Reshaping a nanobody against a CENP-V/GFA domain protein

The target, a CENP-V/GFA domain-containing protein from Pseudomonadota: MPDIKGSCRCGKVTYSSSADPVFAGVCHCTTCQKSTGSAFATVVAVPTASVTVTGTTKRFDDVGDSGNPTHRNFCPECGSTVTQSADVMEGITMIGVGTLSDPSWVKPAMQIYCDSALPWAKIAELQGFPKMPG

The starting nanobody: EVQLQASGGGLVQAGGSLRLSCAASGSFTLIFTMAWYRQSPGKERELVAKSFGVLKKYADSVKGRFTISNDAAKNTVDLQMNSLKPEDTAVYYCNAFVIYRRNGVFKPEMVWGQGTQVTVSS

Folding the sequences together gives this model.
């Protein structure tokens, strides 16, 4: 059972999850690229009901590449996004793997929006989809 | 092991309606999408409608007549088929893209249900 806990960069916002993750994955979509400032986002998903957040966060409401409403909760002191949600994934909270205290257990199941991927950033031997899976 | 159980098919007159239902059961951590496909004799299986939470996609031939809906709490997807035409006659298959965990590893998998026959008489 992985130990799911982490924090923002400054440590003022922390979180933990009492449940096992239900999903881990990589997204290359342009919204993920811009919101992270990185080549792609890597997230783990846990049931929202299992998540406890301590500290003050602010929320930014956005729309992903699929047209799906998304919501980022970030630390206003240091800017780190600590949790995220998407309306298509009701009851699921996504955590960027970089905020985990120990991300070493994370094994993504797939990568999506590979059509938007930077050529050098596609992950070898990971099942990929041009856009959404299916 | 994940299983999909489809129901609701049958014989209906042109212009009529049917509602198909599909339920997922078994060991999985997440259902990513649920969809309905159909296959007529001698033709390849084609997408009818797909659901990813609030996002829905429909084949052009069924837009305005068919409505897909899902209940994430029950792991079900329904297809309401109105204004049915003889060309809608096919075996309808439900499909899910699931994530399951085996030996500590998350694995994506496409799972298919048993078909249910829909026959539309003219």
């Amino acid at each position: 059972m992985p130990d799911i806990k982490g924090s923002c960069r400054c440590g003022k916002v922390t979180y933990s999850s009492s449940a096992d993750p239900v999903f881990a994955g990589v997204c290359h979509c342009t919204t993920c690229q811009k919101s992270t400032g990185s080549a792609f986002a890597t997230v783990v998903a846990v049931p929202t009901a299992s998540v406890t957040v301590t500290g003050t966060t602010k929320r930014f409401d956005d729309v992903g590449d699929s047209g799906n409403p998304t919501h980022r909760n970030f630390c206003p002191e240091c800017g780190s996004t600590v949790t995220q949600s998407a309306d298509v994934m009701e009851g699921i909270t996504m955590i960027g793997v970089g905020t985990l205290s120990d991300p070493s257990w994370v094994k993504p199941a797939m990568q999506i929006y590979c059509d938007s991927a930077l050529p050098w950033a596609k992950i070898a031997e990971l099942q990929g989809f041009p856009k959404m899976p299916g | 092991e994940v299983q999909l159980q489809a129901s609701g098919g049958g014989l209906v007159q042109a212009g009529g309606s049917l509602r198909l239902s599909c339920a997922a059961s078994g060991s999985f951590t997440l259902i990513f999408t649920m969809a309905w496909y159909r296959q007529s004799p001698g033709k390849e299986r084609e997408l009818v409608a797909k659901s990813f939470g609030v996002l829905k996609k429909y084949a052009d031939s069924v837009k305005g007549r068919f409505t897909i809906s899902n209940d994430a709490a029950k792991n079900t997807v329904d297809l309401q088929m109105n204004s049915l035409k003889p060309e809608d006659t096919a075996v309808y298959y439900c499909n899910a893209f699931v994530i399951y965990r085996r030996n500590g590893v998350f694995k994506p998998e496409m799972v298919w249900g048993q078909g249910t026959q829909v026959t539309v008489s003219s």

The target site includes strand residues V22, F23, A24 and I92, and loop stretches at D20–P21, D87–E90, A109–M110 and F129–G134. All three of the binder's CDR loops meet it. Numbering runs sequentially along each chain, without an antibody scheme, and mutations always refer to the binder. Every structure and every effect of a mutation here is computed, not measured. Each design is built on the current lead and compared with it.

1. Problem: Predict the effect of F106H on complex formation. Solution: It is predicted to be disfavoured. In CDR3, F106 lies against target P21, V22, F23, A24 and A109, and with histidine the model cannot place the binder reliably. A more polar ring probably suits this nonpolar patch poorly. The starting design remains the lead.

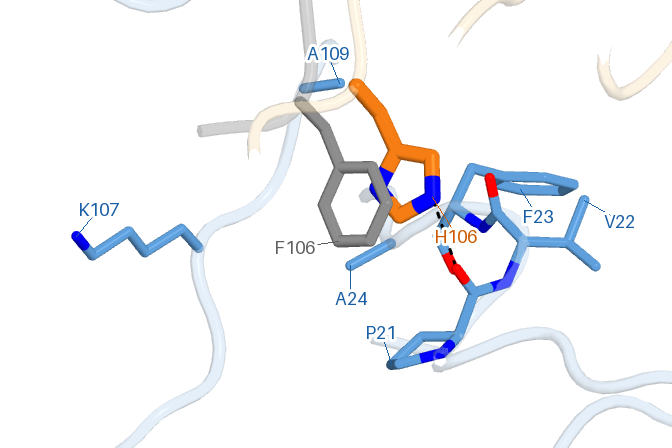
F106H, with the old side chain gray, the new one orange, and target residues including P21, F23 and A24 blue. The close-ups each come from a single predicted structure, whose polar contacts are dashed; only those that persist from model to model count as bonds in the text.

2. Problem: What is the net effect of V54T+K57T+K107R? Solution: A predicted gain in binding. In CDR2, V54 only grazes target D87 and V88, whereas T54 packs against E90 and forms a backbone-to-backbone hydrogen bond with V88. Binder positions 57 and 107 make no lasting contact before or after. Position 54 is the plausible source, but no design separates the three mutations. All are carried forward.

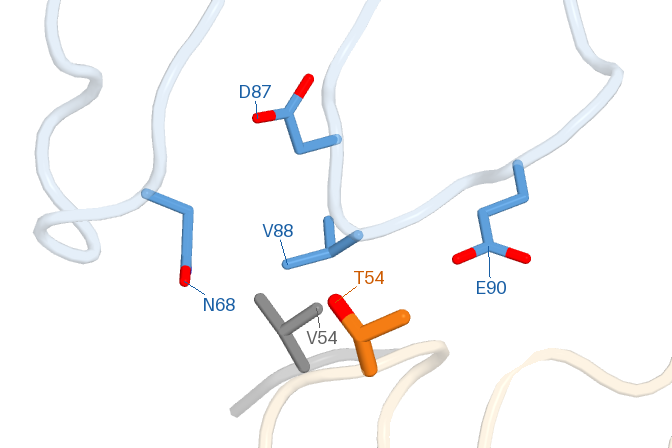
V54T beside target D87, V88 and E90.

3. Problem: Is I99M likely to strengthen binding? Solution: Yes, the model expects so. In CDR3, I99 touches only target F23, while the longer, flexible methionine also reaches target A109 and M110, which may explain the gain. Binder F97 picks up target G134, although binder F32 loses M132 and binder F106 loses target A109. M99 joins the lead.

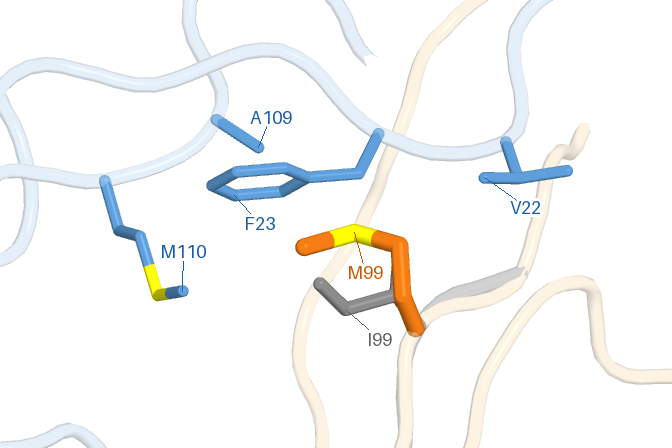
I99M beside target F23, A109 and M110.

4. Problem: What happens to binding with T29Q? Solution: It is predicted to stay roughly unchanged. This CDR1 residue still packs on target V22, but its hydrogen bond moves from the backbone of V22 to that of P21. Binder R101 gains a salt bridge with target D20, while binder M99 loses target M110. The exchanges appear to balance, and T29 stays.

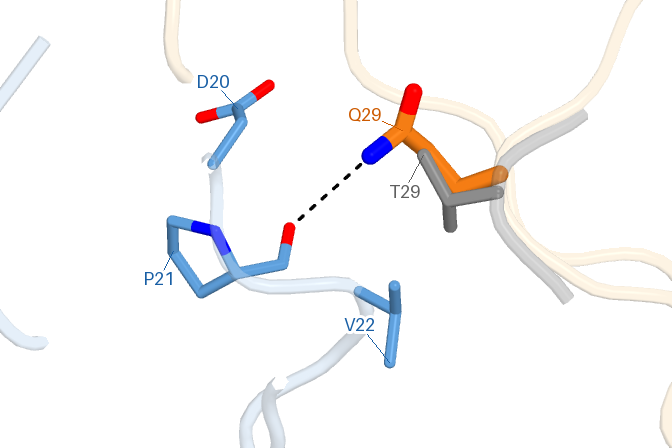
T29Q beside target D20, P21 and V22.

5. Problem: How should L30G affect complex formation? Solution: It is predicted to be strongly disfavoured. In CDR1, L30 rests on target F23 and M89, and with glycine no dependable complex emerges. Removing the side chain presumably empties a hydrophobic contact and may loosen the loop. L30 stays.

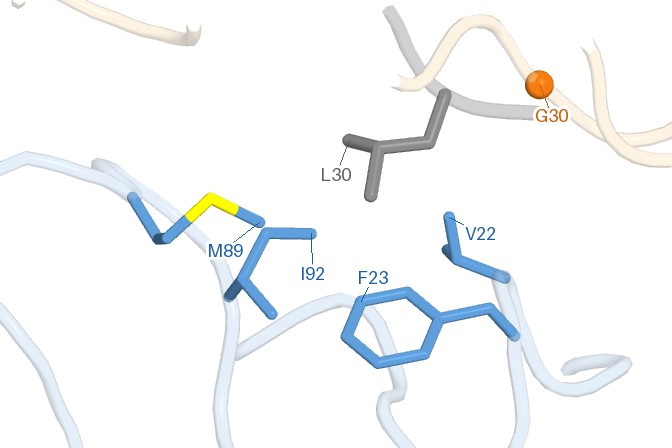
L30G beside target V22, F23, M89 and I92.

6. Problem: What is the net effect of F97H? Solution: A large predicted loss. In CDR3, F97 sits against target M110, F129, P133 and G134, and the variant's placement is uncertain. Histidine keeps a ring, but these neighbours probably offer its nitrogens little to repay the loss of water. F97 stays.

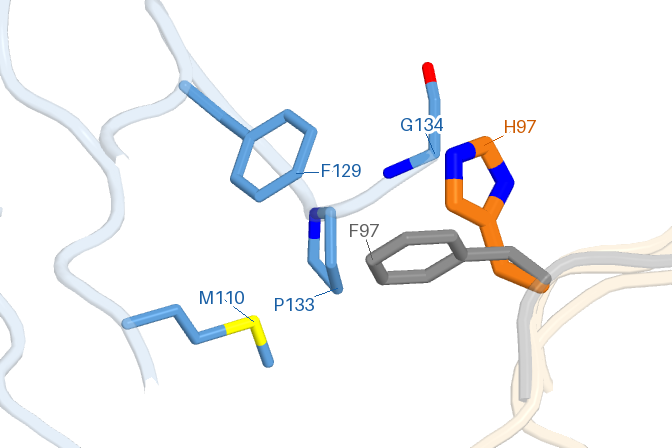
F97H, laid onto the earlier pose, beside target M110, F129, P133 and G134.

7. Problem: Is G53D likely to strengthen binding? Solution: No, it is predicted to weaken it greatly. G53 in CDR2 merely brushes target V88, so lost contacts hardly explain why no convincing complex forms. The loop may need glycine's small size or backbone freedom. G53 stays.

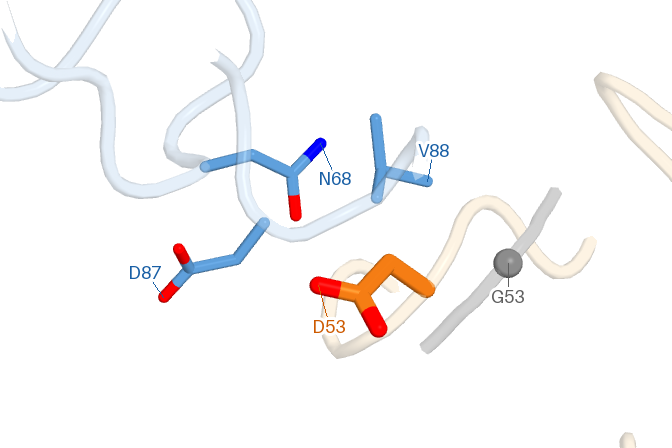
G53D beside target N68, D87 and V88.

8. Problem: What happens with G53Q+R101S+F106V? Solution: Predicted binding gets much weaker, with no trustworthy arrangement. The design replaces the CDR2 glycine again, shortens a CDR3 arginine that skims target P2, D20 and P21, and shrinks the residue covering target P21–A24. This fits a need for glycine at 53, but the blame cannot be divided. The lead stands.

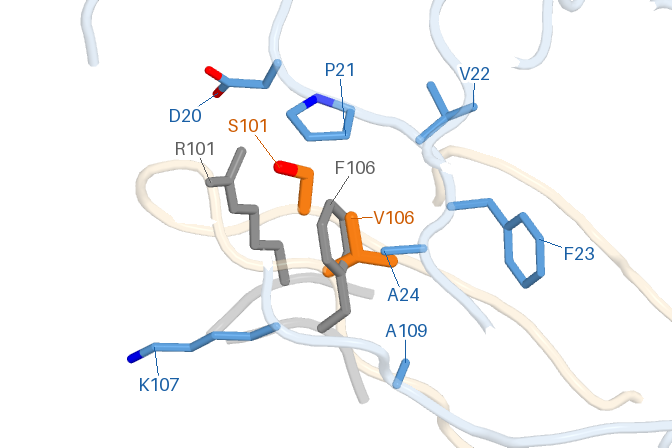
F106V and R101S beside target D20–A24.

9. Problem: Predict the effect of T29V+F32L+F52R+F106Y. Solution: Complex formation is predicted to be strongly disfavoured, and the binder sits differently. Position 29 leaves target V22 for P133. Position 32, also in CDR1, keeps target F23 and gains V22 but loses M89, M110 and P133. In CDR2, position 52 trades target V88, M89 and M132 for P21. Y106 moves from P21–A24 into that vacated patch, hydrogen bonding to the V88 and P133 backbones. New hydrogen bonds need not mean a better interface, and none of these mutations is kept.

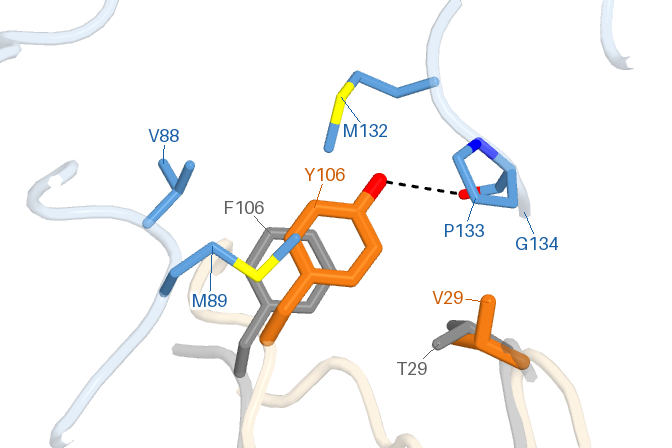
F106Y and T29V, with the old binder laid onto the new pose, near target V88, M89, M132 and P133.

10. Problem: What is the net effect of T29I+L30I+T54L+F106M? Solution: A large predicted loss, leaving the binder's position unresolved. I29 lacks threonine's hydroxyl for bonding to the target V22 backbone, and I30 changes the shape presented to F23 and M89. The residues near target V88 and P21–A24 change too. Hydrophobicity alone seems insufficient, though no single cause is isolated. The lead stands.

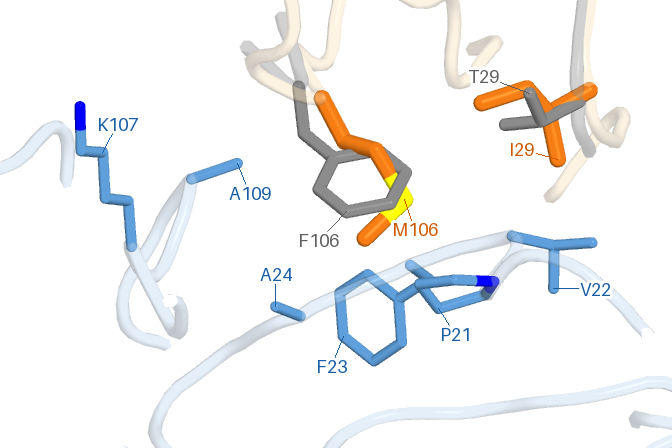
F106M and T29I, laid onto the earlier pose, beside target P21–A24.

11. Problem: Is F52I likely to strengthen binding? Solution: No, it is expected to weaken it sharply. F52 spans target V88, M89 and M132, while isoleucine scarcely reaches V88. Binder M99, P108 and M110 also lose their contacts with target M110, A109 and G134, respectively. The broad ring seems to help seat the whole binder, and it stays.

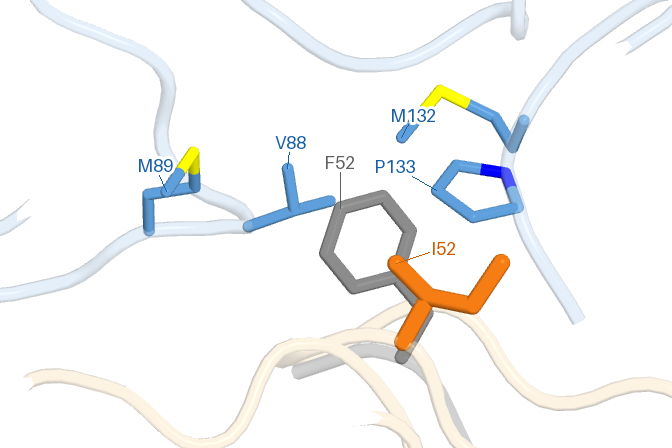
F52I beside target V88, M89, M132 and P133.

12. Problem: What happens with L55P? Solution: Modelled binding gets much weaker, and no clear docking is found. L55 in CDR2 has only a glancing contact with target V88, which explains little. Proline restricts the backbone and removes its amide hydrogen, so it may distort the loop. L55 stays.

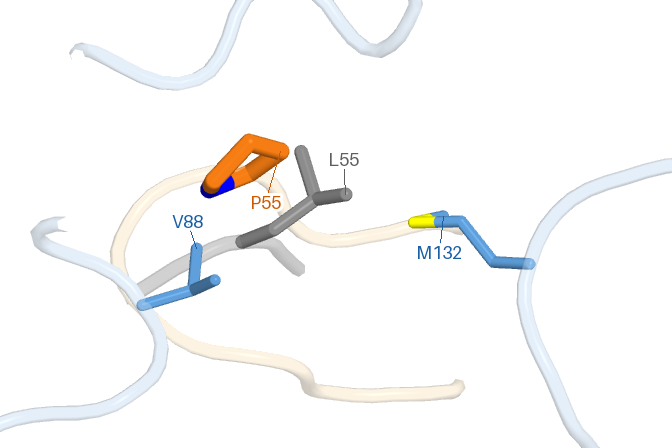
L55P, laid onto the earlier pose, near target V88 and M132.

13. Problem: How should L30F affect complex formation? Solution: It is predicted to be favoured. Phenylalanine keeps leucine's contacts with target F23 and M89 and adds V22 and I92, probably filling this hydrophobic patch more completely. The backbone bond between binder T54 and target V88, which had lapsed, also returns. F30 joins the lead.

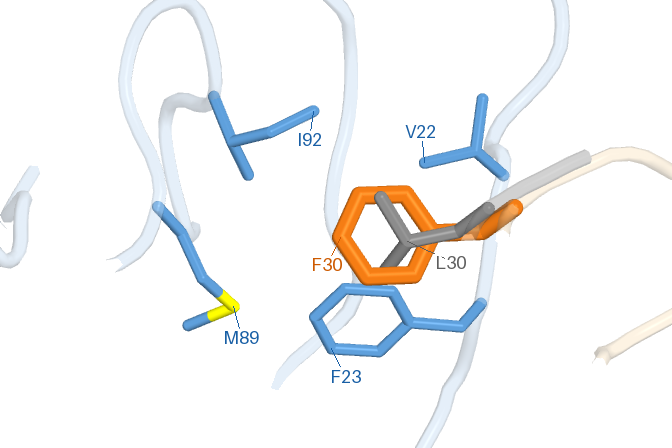
L30F beside target V22, F23, M89 and I92.

14. Problem: What is the net effect of F30W+R101L+F106M? Solution: A predicted loss. W30 reaches the same target residues as F30, L101 only grazes target M1, and M106 keeps target P21, F23 and A24 but drops V22. Elsewhere, binder K50 loses its hydrogen bond to target G134, and binder F97 loses target M110. The larger ring may shift the binder, but its effect is not isolated. The lead stands.

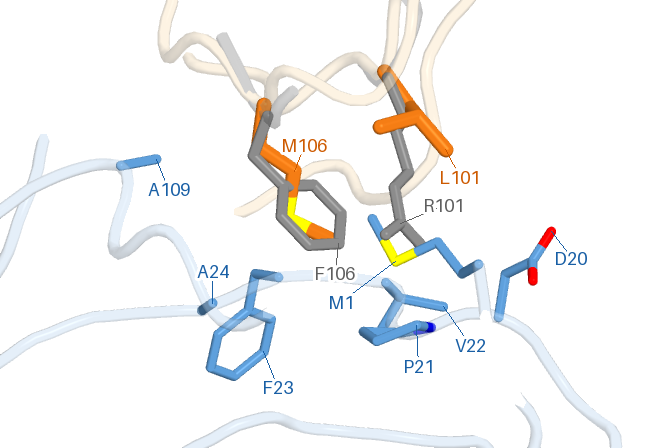
F106M and R101L near target M1 and D20–A24.

15. Problem: Is F32N+K50I+T54R+F97D likely to strengthen binding? Solution: No, a severe weakening is predicted, with no credible complex. Polar groups replace the rings of F32 and F97, which both lie on target M110 and P133. In CDR2, I50 cannot make lysine's bond to the target G134 backbone, and R54 brings bulk and charge beside V88. Any of these could contribute, and none is kept.

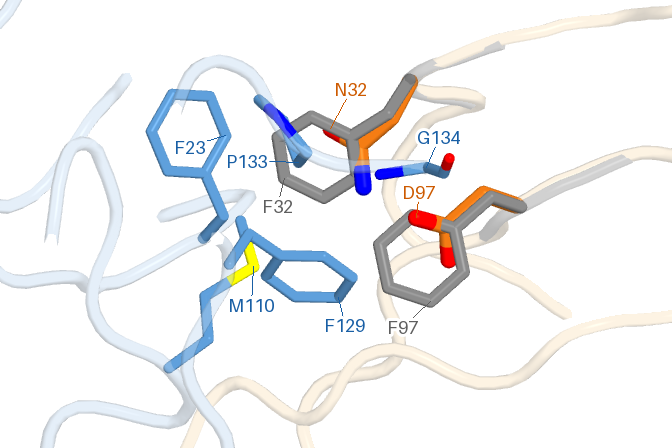
F32N and F97D, laid onto the earlier pose, beside target F23, M110, F129 and P133.

16. Problem: What happens with F30E+F32L+F106M? Solution: Predicted binding falls steeply, and the model settles on no reliable placement. Three rings facing target F23 go at once. A charge amid target V22, F23, M89 and I92 makes E30 the leading suspect, though only by inference. The lead stands.

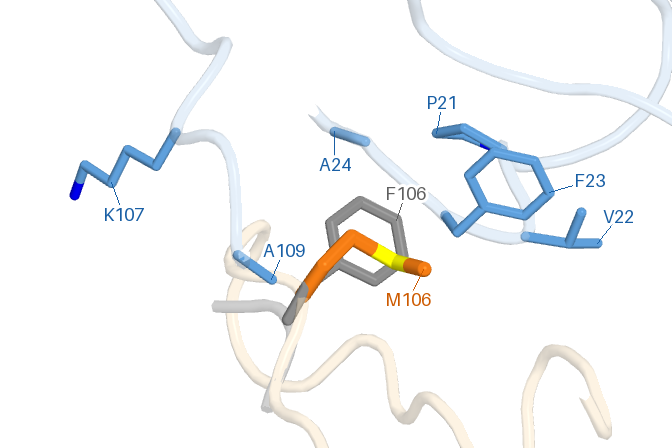
F106M, laid onto the earlier pose, beside target P21–A24.

17. Problem: Predict the effect of M99I. Solution: It is predicted to leave complex formation about the same. Isoleucine keeps target F23 and gives up target A109. Methionine's advantage in design 3 therefore seems to depend on context, perhaps because in this lead it no longer reaches target M110. M99 stays.

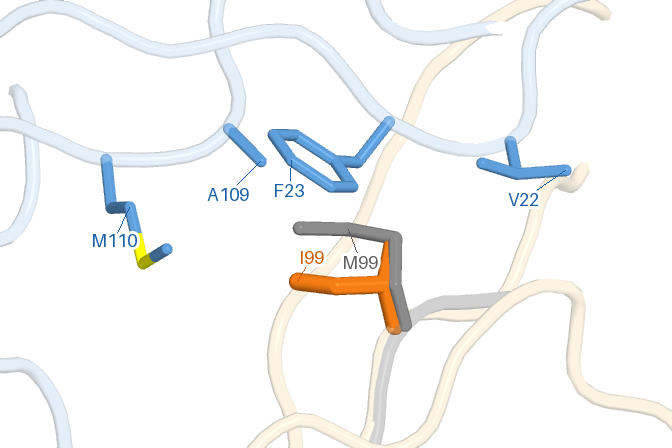
M99I beside target F23, A109 and M110.

18. Problem: What is the net effect of L55K+F106M+E109A+M110D? Solution: A predicted gain. Position 55 leaves target M132 to brush S66, N68 and V88, and M106 keeps target P21, F23 and A24 but not V22. Binder position 109 remains out of contact, while binder position 110 lets go of target G134. Binder R101 gains a hydrogen bond to the target P21 backbone and binder P108 reaches target M110, though binder F32 loses P133. These contacts do not clearly explain the gain, and no mutation can be credited alone, although F106M is evidently tolerable here. All four are kept.

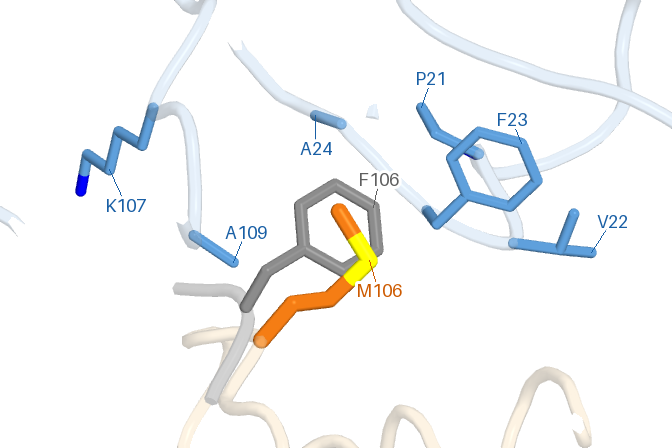
F106M beside target P21–A24.

Design 18 is the best overall, with a confidently modelled interface and predicted binding far better than at the start. It carries L30F+V54T+L55K+K57T+I99M+F106M+K107R+E109A+M110D.

The final sequence: EVQLQASGGGLVQAGGSLRLSCAASGSFTFIFTMAWYRQSPGKERELVAKSFGTKKTYADSVKGRFTISNDAAKNTVDLQMNSLKPEDTAVYYCNAFVMYRRNGVMRPADVWGQGTQVTVSS

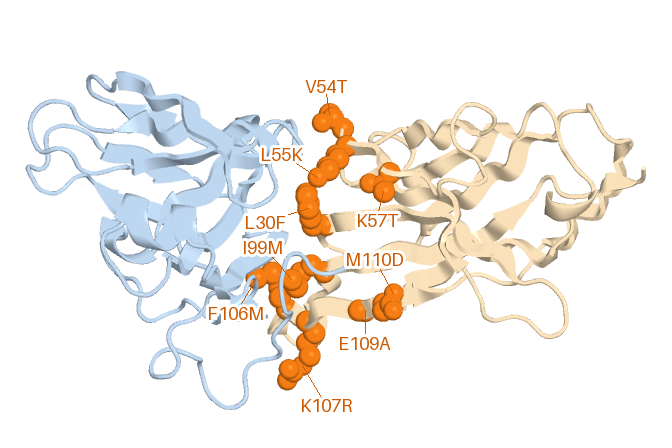
The final complex, with the target pale blue, the binder pale orange, and side chains that differ from the start as orange spheres.

What does this target want from a binder? The predictions favour broad hydrophobic cover, with phenylalanine at binder position 30 against target V22, F23, M89 and I92, at 52 against V88, M89 and M132, and at 97 against M110, F129 and P133. F32 also covers target F23 and M110, though it is never changed alone. Near target F23, methionine or isoleucine serves at binder position 99, and phenylalanine or, in the final context, methionine at 106.

Hydrogen bonds to the target backbone accompany this packing: binder T29 to V22, K50 to G134, T54 to V88 and R101 to P21. Glutamine also serves at 29. The predictions argue against shrinking the side chains at 30 or 52, placing polar or charged groups on the hydrophobic patches, replacing G53, or putting proline at 55.